A helical minibinder against a Micrococcaceae DUF3168 domain-containing protein

The starting design is a 78-residue minibinder that lies across strands and loops of its target, a DUF3168 domain-containing protein from Micrococcaceae. Every structure and binding effect described here is computed, not measured.

Target: MGSRVLFTDLELYLTGRIRQELAAIAAPITQNVFVSNQFPSPARPKAVVVRDDSGPQTSIITKEPSIGITVLAGDDPTQGQQATELANLVFMIVGDCAGPEPGNPVAKVVNATGPFKVTEESGQPRRYMTFELAVVGIPFT

Starting design: SPKEDEDIAQVVMYYLYNVQEDVKSRKTPVTEGDKEAFYAYFKEEAPKYLPAENKEIINRAVALFKRMVPELVEELEQ

Co-folded model of the target and the binder:
């Protein structure tokens, strides 16, 4: 009888981690950042949106999901520096998130791409980045 | 406690991932001596991420790791 493995809510983990780490940096760009798995409505001056696009289960203990992260900051297209600065911090945070500490499902960051500019119809500066992660589940009875 | 069980499981599963990557990199089957080395390494690592002074928690983590390593190796070597 083989062990069953339950994969947990990765969007919940990553949004929590990003929110916590941005708050710890204590810089102007990291203040009042909306961090969620859903786009804010109405728009916020600074937002980070995490999407788990799923991926294959590659072994009895591992999934390799693709994660998309959108960063929005600034009021109009001329304020792109804010979006770049925030996106670079988020890229660092998620790119370094793998580890053995309790509660962390991320065993490895397999690939990290971006941040790169994305045109937003509203004109709000927008950056996008992607990660391929190796995540482990927990044993389930 | 449920939190304690989840913490133990997550630390164990991280190190099982490391075993998985080691096994996948090999040209020959894992030996019993290799498994003993995996166990010894985990015993050294577990107190770094779990309450080191709590022998019961550490023993539970090691027991879970020792139970799952053979299952994982068997699946990977098929």
């Amino acid at each position: 009888m083989g062990s069953r493995v339950l994969f947990t809510d990765l969007e919940l983990y990553l949004t929590g981690r990003i929110r916590q780490e941005l708050a710890a940096i204590a810089a102007p760009i990291t203040q009042n950042v909306f961090v969620s798995n859903q786009f804010p409505s109405p728009a916020r001056p600074k937002a980070v949106v995490v999407r788990d696009d799923s991926g294959p289960q590659t072994s009895i203990i591992t999934k390799e999901p693709s994660i998309g992260i959108t960063v929005l900051a600034g009021d109009d297209p001329t304020q792109g520096q804010q979006a770049t600065e925030l996106a670079n911090l988020v890229f660092m945070i998620v790119g370094d998130c793998a580890g053995p500490e309790p509660g962390n499902p991320v065993a490895k960051v397999v690939n990290a791409t971006g941040p790169f500019k994305v045109t937003e119809e509203s004109g709000q500066p927008r950056r996008y980045m992607t990660f391929e992660l190796a995540v482990v589940g927990i044993p389930f009875t | 406690s449920p939190k304690e069980d989840e913490d133990i499981a997550q630390v164990v599963m991280y190190y099982l991932y490391n075993v998985q990557e080691d096994v996948k990199s090999r040209k020959t089957p894992v030996t019993e001596g290799d498994k003993e080395a995996f166990y010894a390494y985990f015993k050294e690592e577990a107190p770094k991420y779990l309450p080191a002074e709590n022998k019961e928690i550490i023993n539970r983590a090691v027991a879970l790791f020792k139970r799952m390593v053979p299952e994982l190796v068997e699946e990977l070597e098929q």

Target residues are marked as such; all others are the binder's. Helix 1 supplies most of the interface. M13 sits among target V5, I61, V136, G137 and P139, while Y17 lies against target T62, A107, K108, A134 and V136. Q20 hydrogen-bonds to target S59 and T62. D7, Q10, V11, Y14 and Y15, with Y49 from helix 2, line the target's G99–N104 loop. Helix 3 reaches target S3, I60, I61 and P139.

1. V11Y leaves predicted binding unchanged. Valine touches target P102, and the larger ring also reaches target P100. Meanwhile, Q10 trades its hydrogen bond to the target N104 backbone for packing contacts, which may offset any benefit. The start remains the working design.

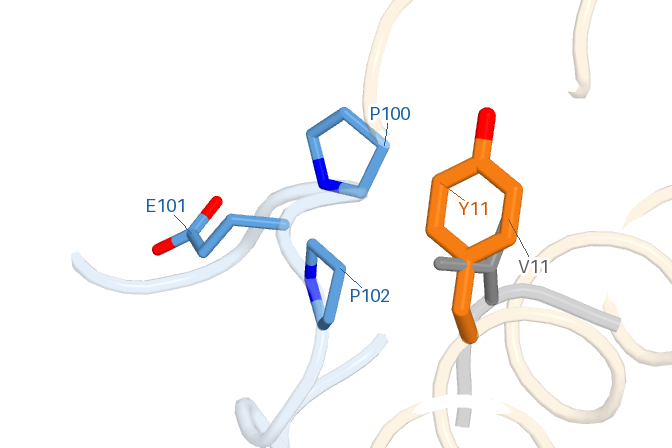
V11Y beside target P100, E101 and P102, with the old side chain gray, the new one orange and target residues blue. These views use one predicted model apiece and draw its polar contacts as dashes; the text follows the consensus of the predictions, so the two can differ.

2. M13G+E71P gives a predicted loss and is dropped. Glycine all but vacates the hydrophobic patch around target I61 and V136, and both position 71 and R67 lose hydrogen bonds to target S3. Glycine and proline can also destabilize helices, so either edit could be responsible.

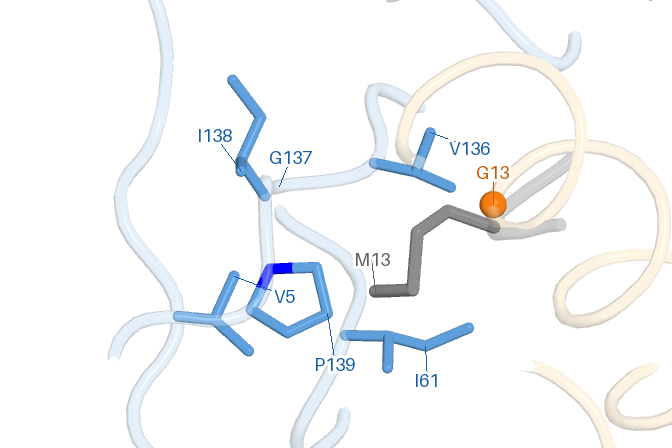
M13G near target V5, I61, V136 and P139.

3. With A9G+K24R, predicted binding is improved. On helix 1, position 9 gives up its contact with target I138, while R24 hydrogen-bonds to the target T58 backbone, where lysine had no lasting partner. Arginine's longer reach is a plausible cause, though neither edit is tested alone. Both enter the working design.

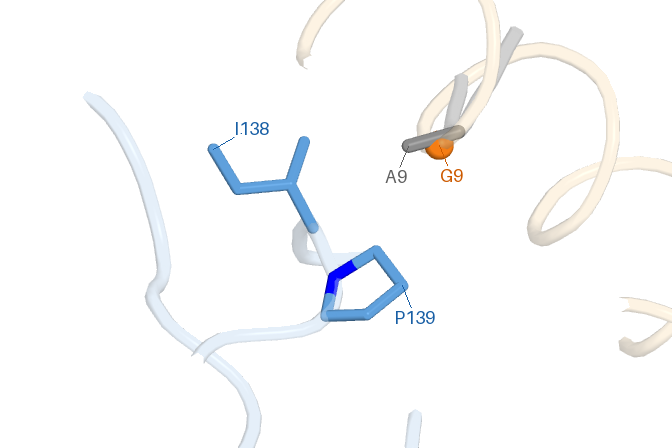
A9G beside target I138 and P139.

4. E6R+R67K makes no appreciable difference to predicted binding. Position 6 touches target I138 with either charge, and lysine preserves arginine's hydrogen bond to target S3. Neither edit is kept.

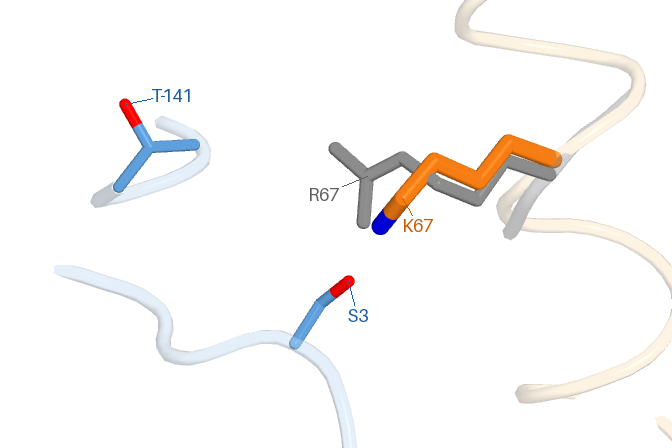
R67K near target S3 and T141.

5. Y17Q produces a large predicted loss. Glutamine hydrogen-bonds to target T62 and still touches target A107, but gives up the ring's contacts with target K108, A134 and V136. A new salt bridge from E21 to target K108 does not compensate. This surface appears to need broad nonpolar coverage, and Y17 stays.

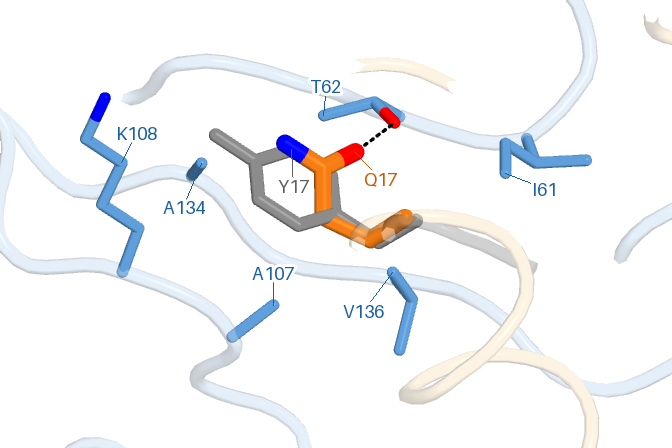
Y17Q among target T62, A107, K108, A134 and V136.

6. Q10T brings a predicted gain and joins the working design. Both side chains hydrogen-bond to the target G103 backbone, while contacts with target I138 from positions 10 and 6 fade. The contacts do not explain the gain; perhaps the shorter threonine makes the same bond while giving up less flexibility.

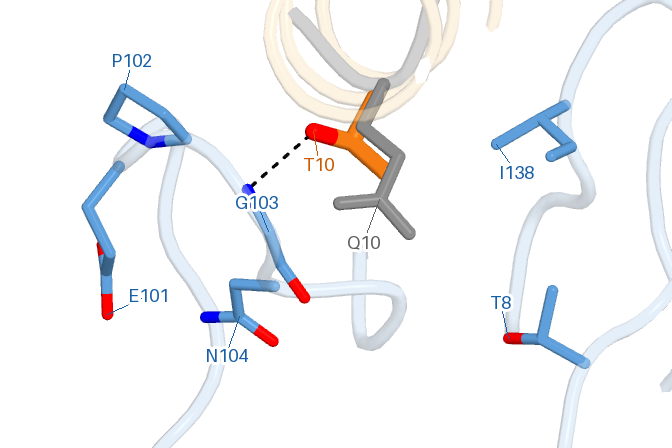
Q10T near target G103, N104 and I138.

7. For Y17L+R67S+M68H+E71K, predicted binding is greatly reduced. Leucine reaches only target I61 and T62, leaving most of the tyrosine's site. On helix 3, S67 loses the bond to target S3, although H68 makes one and K71 bonds to the target M1 backbone. Bonds from Q20 to target T62 and from R24 to target T58 also disappear. Mutant 5 makes the missing ring a likely contributor, and the set is discarded.

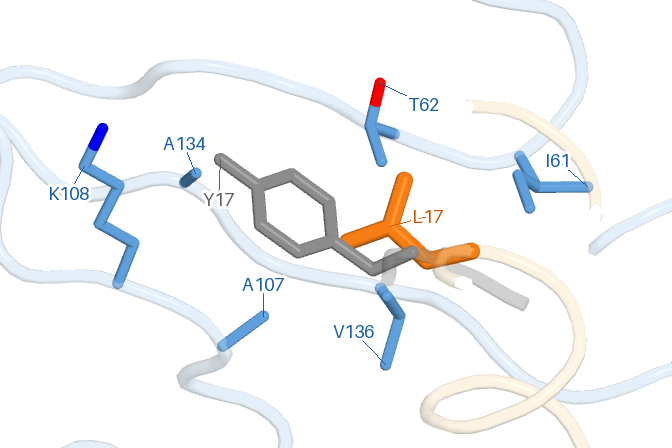
Y17L among target I61, T62, A107 and V136.

8. T10V+Y15V leads to a large predicted loss. Valine resembles threonine in shape but lacks the hydroxyl for bonding to target G103. V15 no longer reaches target P100, and V11 slips from target P102. Either edit could loosen the hold on this loop, and neither is kept.

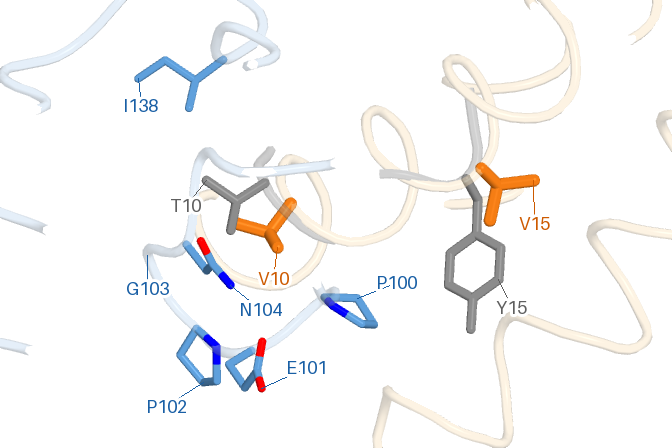
T10V+Y15V along target P100, P102 and G103.

9. Predicted binding is unchanged by M68I. This helix 3 position exchanges contact with target S3 for target M1, apparently an even trade at the target's N-terminus. The working design retains methionine.

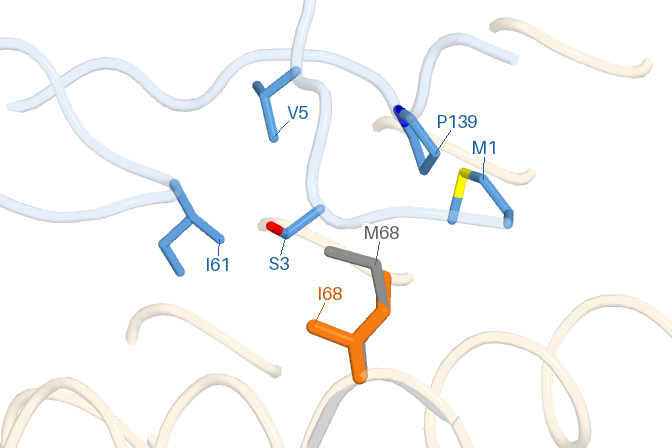
M68I near target M1, S3 and P139.

10. S1N is neutral for predicted binding and is not adopted. Neither residue at the binder's N-terminal tip engages the target consistently.

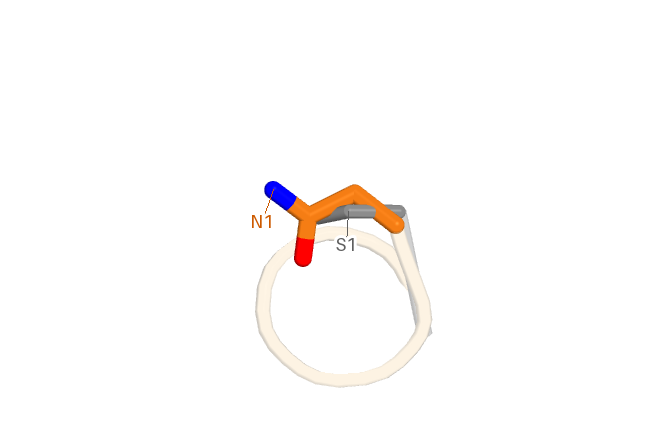
S1N, with no target residue close enough to draw.

11. Q20I+L64M+R67G+M68V reduces predicted binding. Isoleucine touches target I61 but cannot replace glutamine's hydrogen bonds to target S59 and T62, and G67 loses the bond to target S3. Position 64 stays against target P139, while V68 shifts to target M1. The lost polar contacts are a plausible cost, and all four edits are dropped.

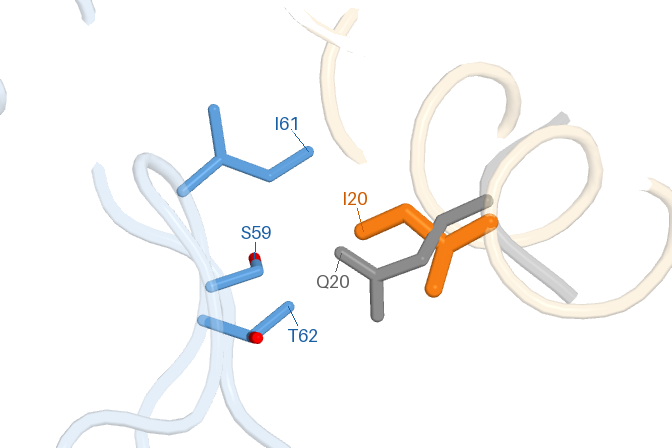
Q20I beside target S59, I61 and T62.

12. Q20Y causes a large predicted loss. The ring rests against target S59 without glutamine's hydrogen bonds. R24 also loses target T58, and L72 loses target I60. The site seems to suit a slender polar side chain, so Q20 remains.

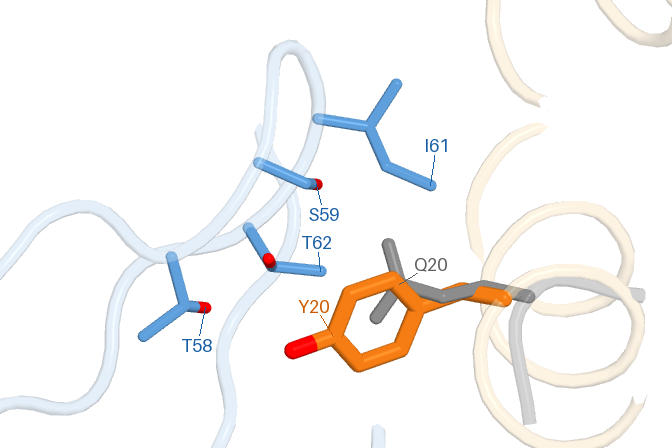
Q20Y beside target T58, S59, I61 and T62.

13. With G9S+Y49M, predicted binding holds level. Serine restores contact with target I138, and methionine takes over tyrosine's contact with target P100, suggesting that a ring is optional there. The working design is unaltered.

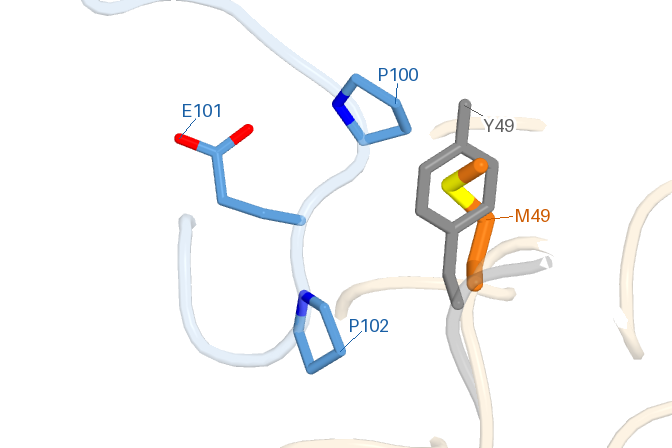
Y49M near target P100, E101 and P102.

14. E6R, now alone, yields neither a predicted gain nor a loss and is left out. Glutamate only grazes target I138, and arginine merely brushes target G103 and I138, consistent with a peripheral position.

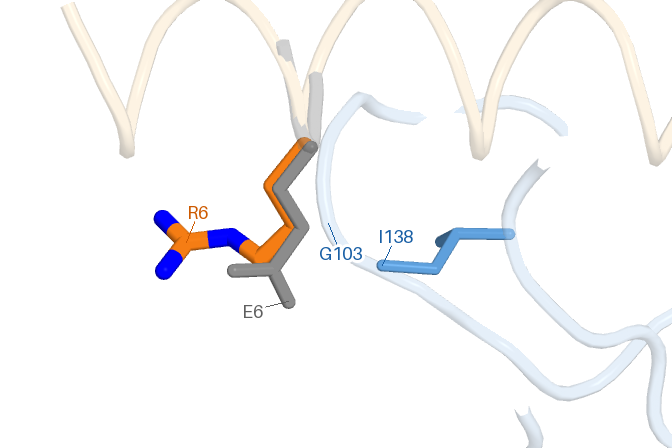
E6R near target G103 and I138.

15. D7E+M13R+R67K+M68R sharply reduces predicted binding and is rejected. The binder cannot be placed reliably, so its new contacts are unknown. Putting a charge into the hydrophobic site of M13 is a plausible cause, but the other edits may contribute.

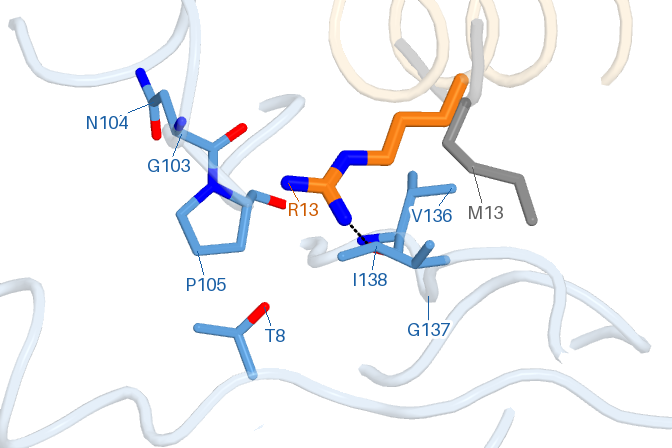
M13R with target V136, G137 and I138.

16. T10N+M13L results in a large predicted loss. The contacts offer no clear reason: asparagine keeps the bond to target G103, and leucine retains methionine's partners while adding target I138. Branched leucine may fit less comfortably, or asparagine may suit the helix poorly. T10 and M13 stay.

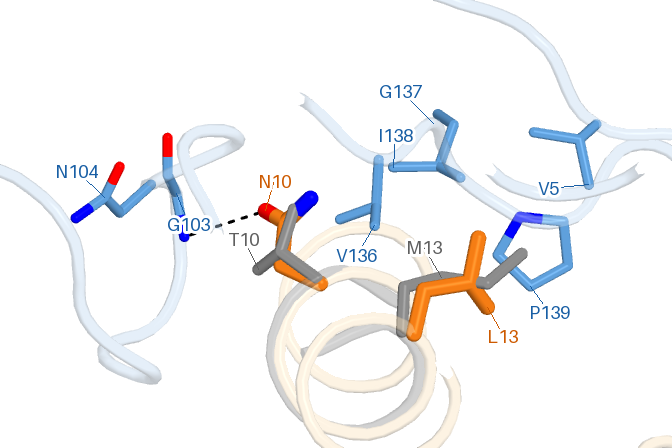
T10N+M13L near target V5, G103, V136 and I138.

17. After Y17F, predicted binding is about the same. Phenylalanine keeps the contacts with target T62, A107, K108, A134 and V136. Together with mutants 5 and 7, this suggests that the ring matters and the hydroxyl is dispensable. The working design keeps tyrosine.

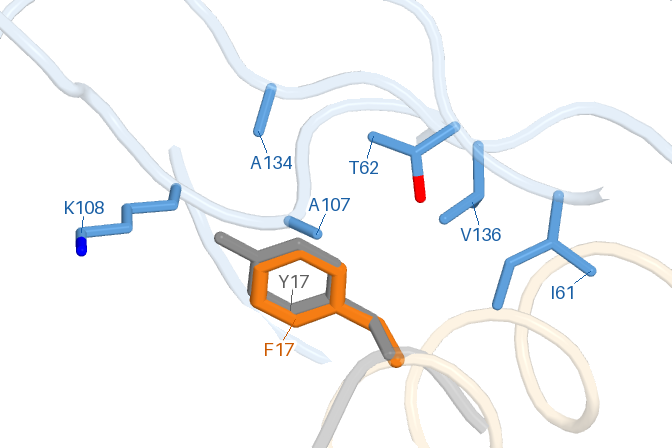
Y17F among target T62, A107, K108, A134 and V136.

18. N18Q+K35L+M68I+E75D gives a predicted gain, and all four edits are kept. Position 18, previously free, now skims target A107, while position 35 on helix 2 stays off the interface. Position 68 moves from target S3 to target P139, a reasonable partner for isoleucine, and D75 maintains contact with target I60. M68I alone is neutral in mutant 9, so the gain cannot be assigned to it, and the other edits are not separated.

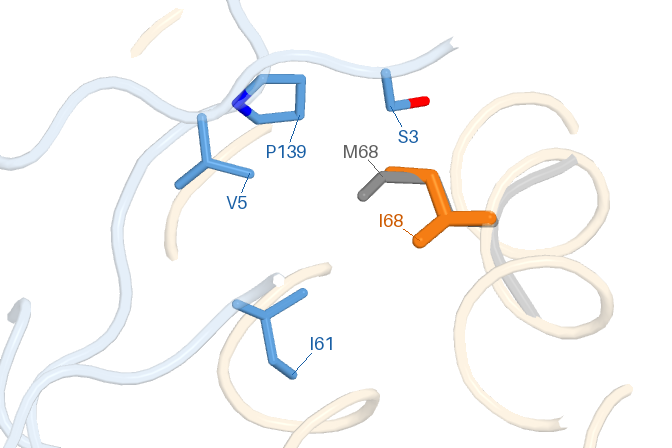
M68I near target S3, V5, I61 and P139.

Mutant 18 is the best design overall. It carries A9G+Q10T+N18Q+K24R+K35L+M68I+E75D and shows a large predicted gain over the start, with a confidently modelled interface.

Final design: SPKEDEDIGTVVMYYLYQVQEDVRSRKTPVTEGDLEAFYAYFKEEAPKYLPAENKEIINRAVALFKRIVPELVEDLEQ

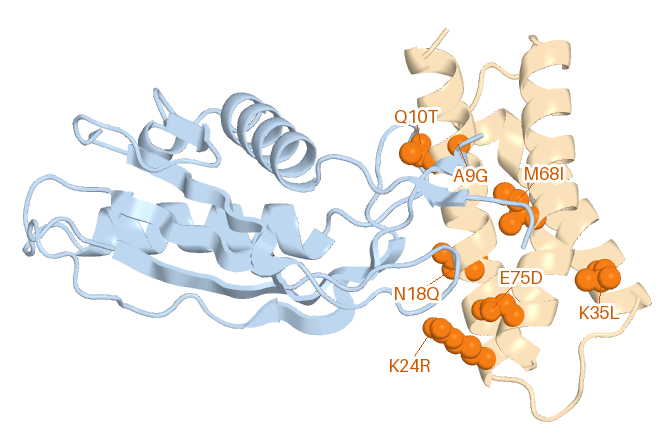
The final complex, with the target pale blue, the binder pale orange and side chains that differ from the start as orange spheres.

The predictions favor an interface carried by helix 1. They prefer methionine at 13 for the hydrophobic patch around target V5, I61 and V136, although that position is only ever edited alongside others. Position 17 calls for an aromatic ring, tyrosine or phenylalanine. Hydrogen bonds flank this core: threonine at 10 to the target G103 backbone, glutamine at 20 to target S59 and T62, and, less certainly in its benefit, arginine at 24 to the target T58 backbone.

In the favored design, Y14 and Y15 cover target P100, while helix 3 offers polar partners to target S3 and nonpolar ones to target I60, I61 and P139. Positions 1, 6, 11 and 49 tolerate the substitutions tried. The predictions argue against removing the ring at 17 or placing a hydrophobic or aromatic residue at 20. On the evidence of combined edits, they also disfavor glycine, arginine or even leucine at 13, and stripping contacts from the target's P100–G103 loop.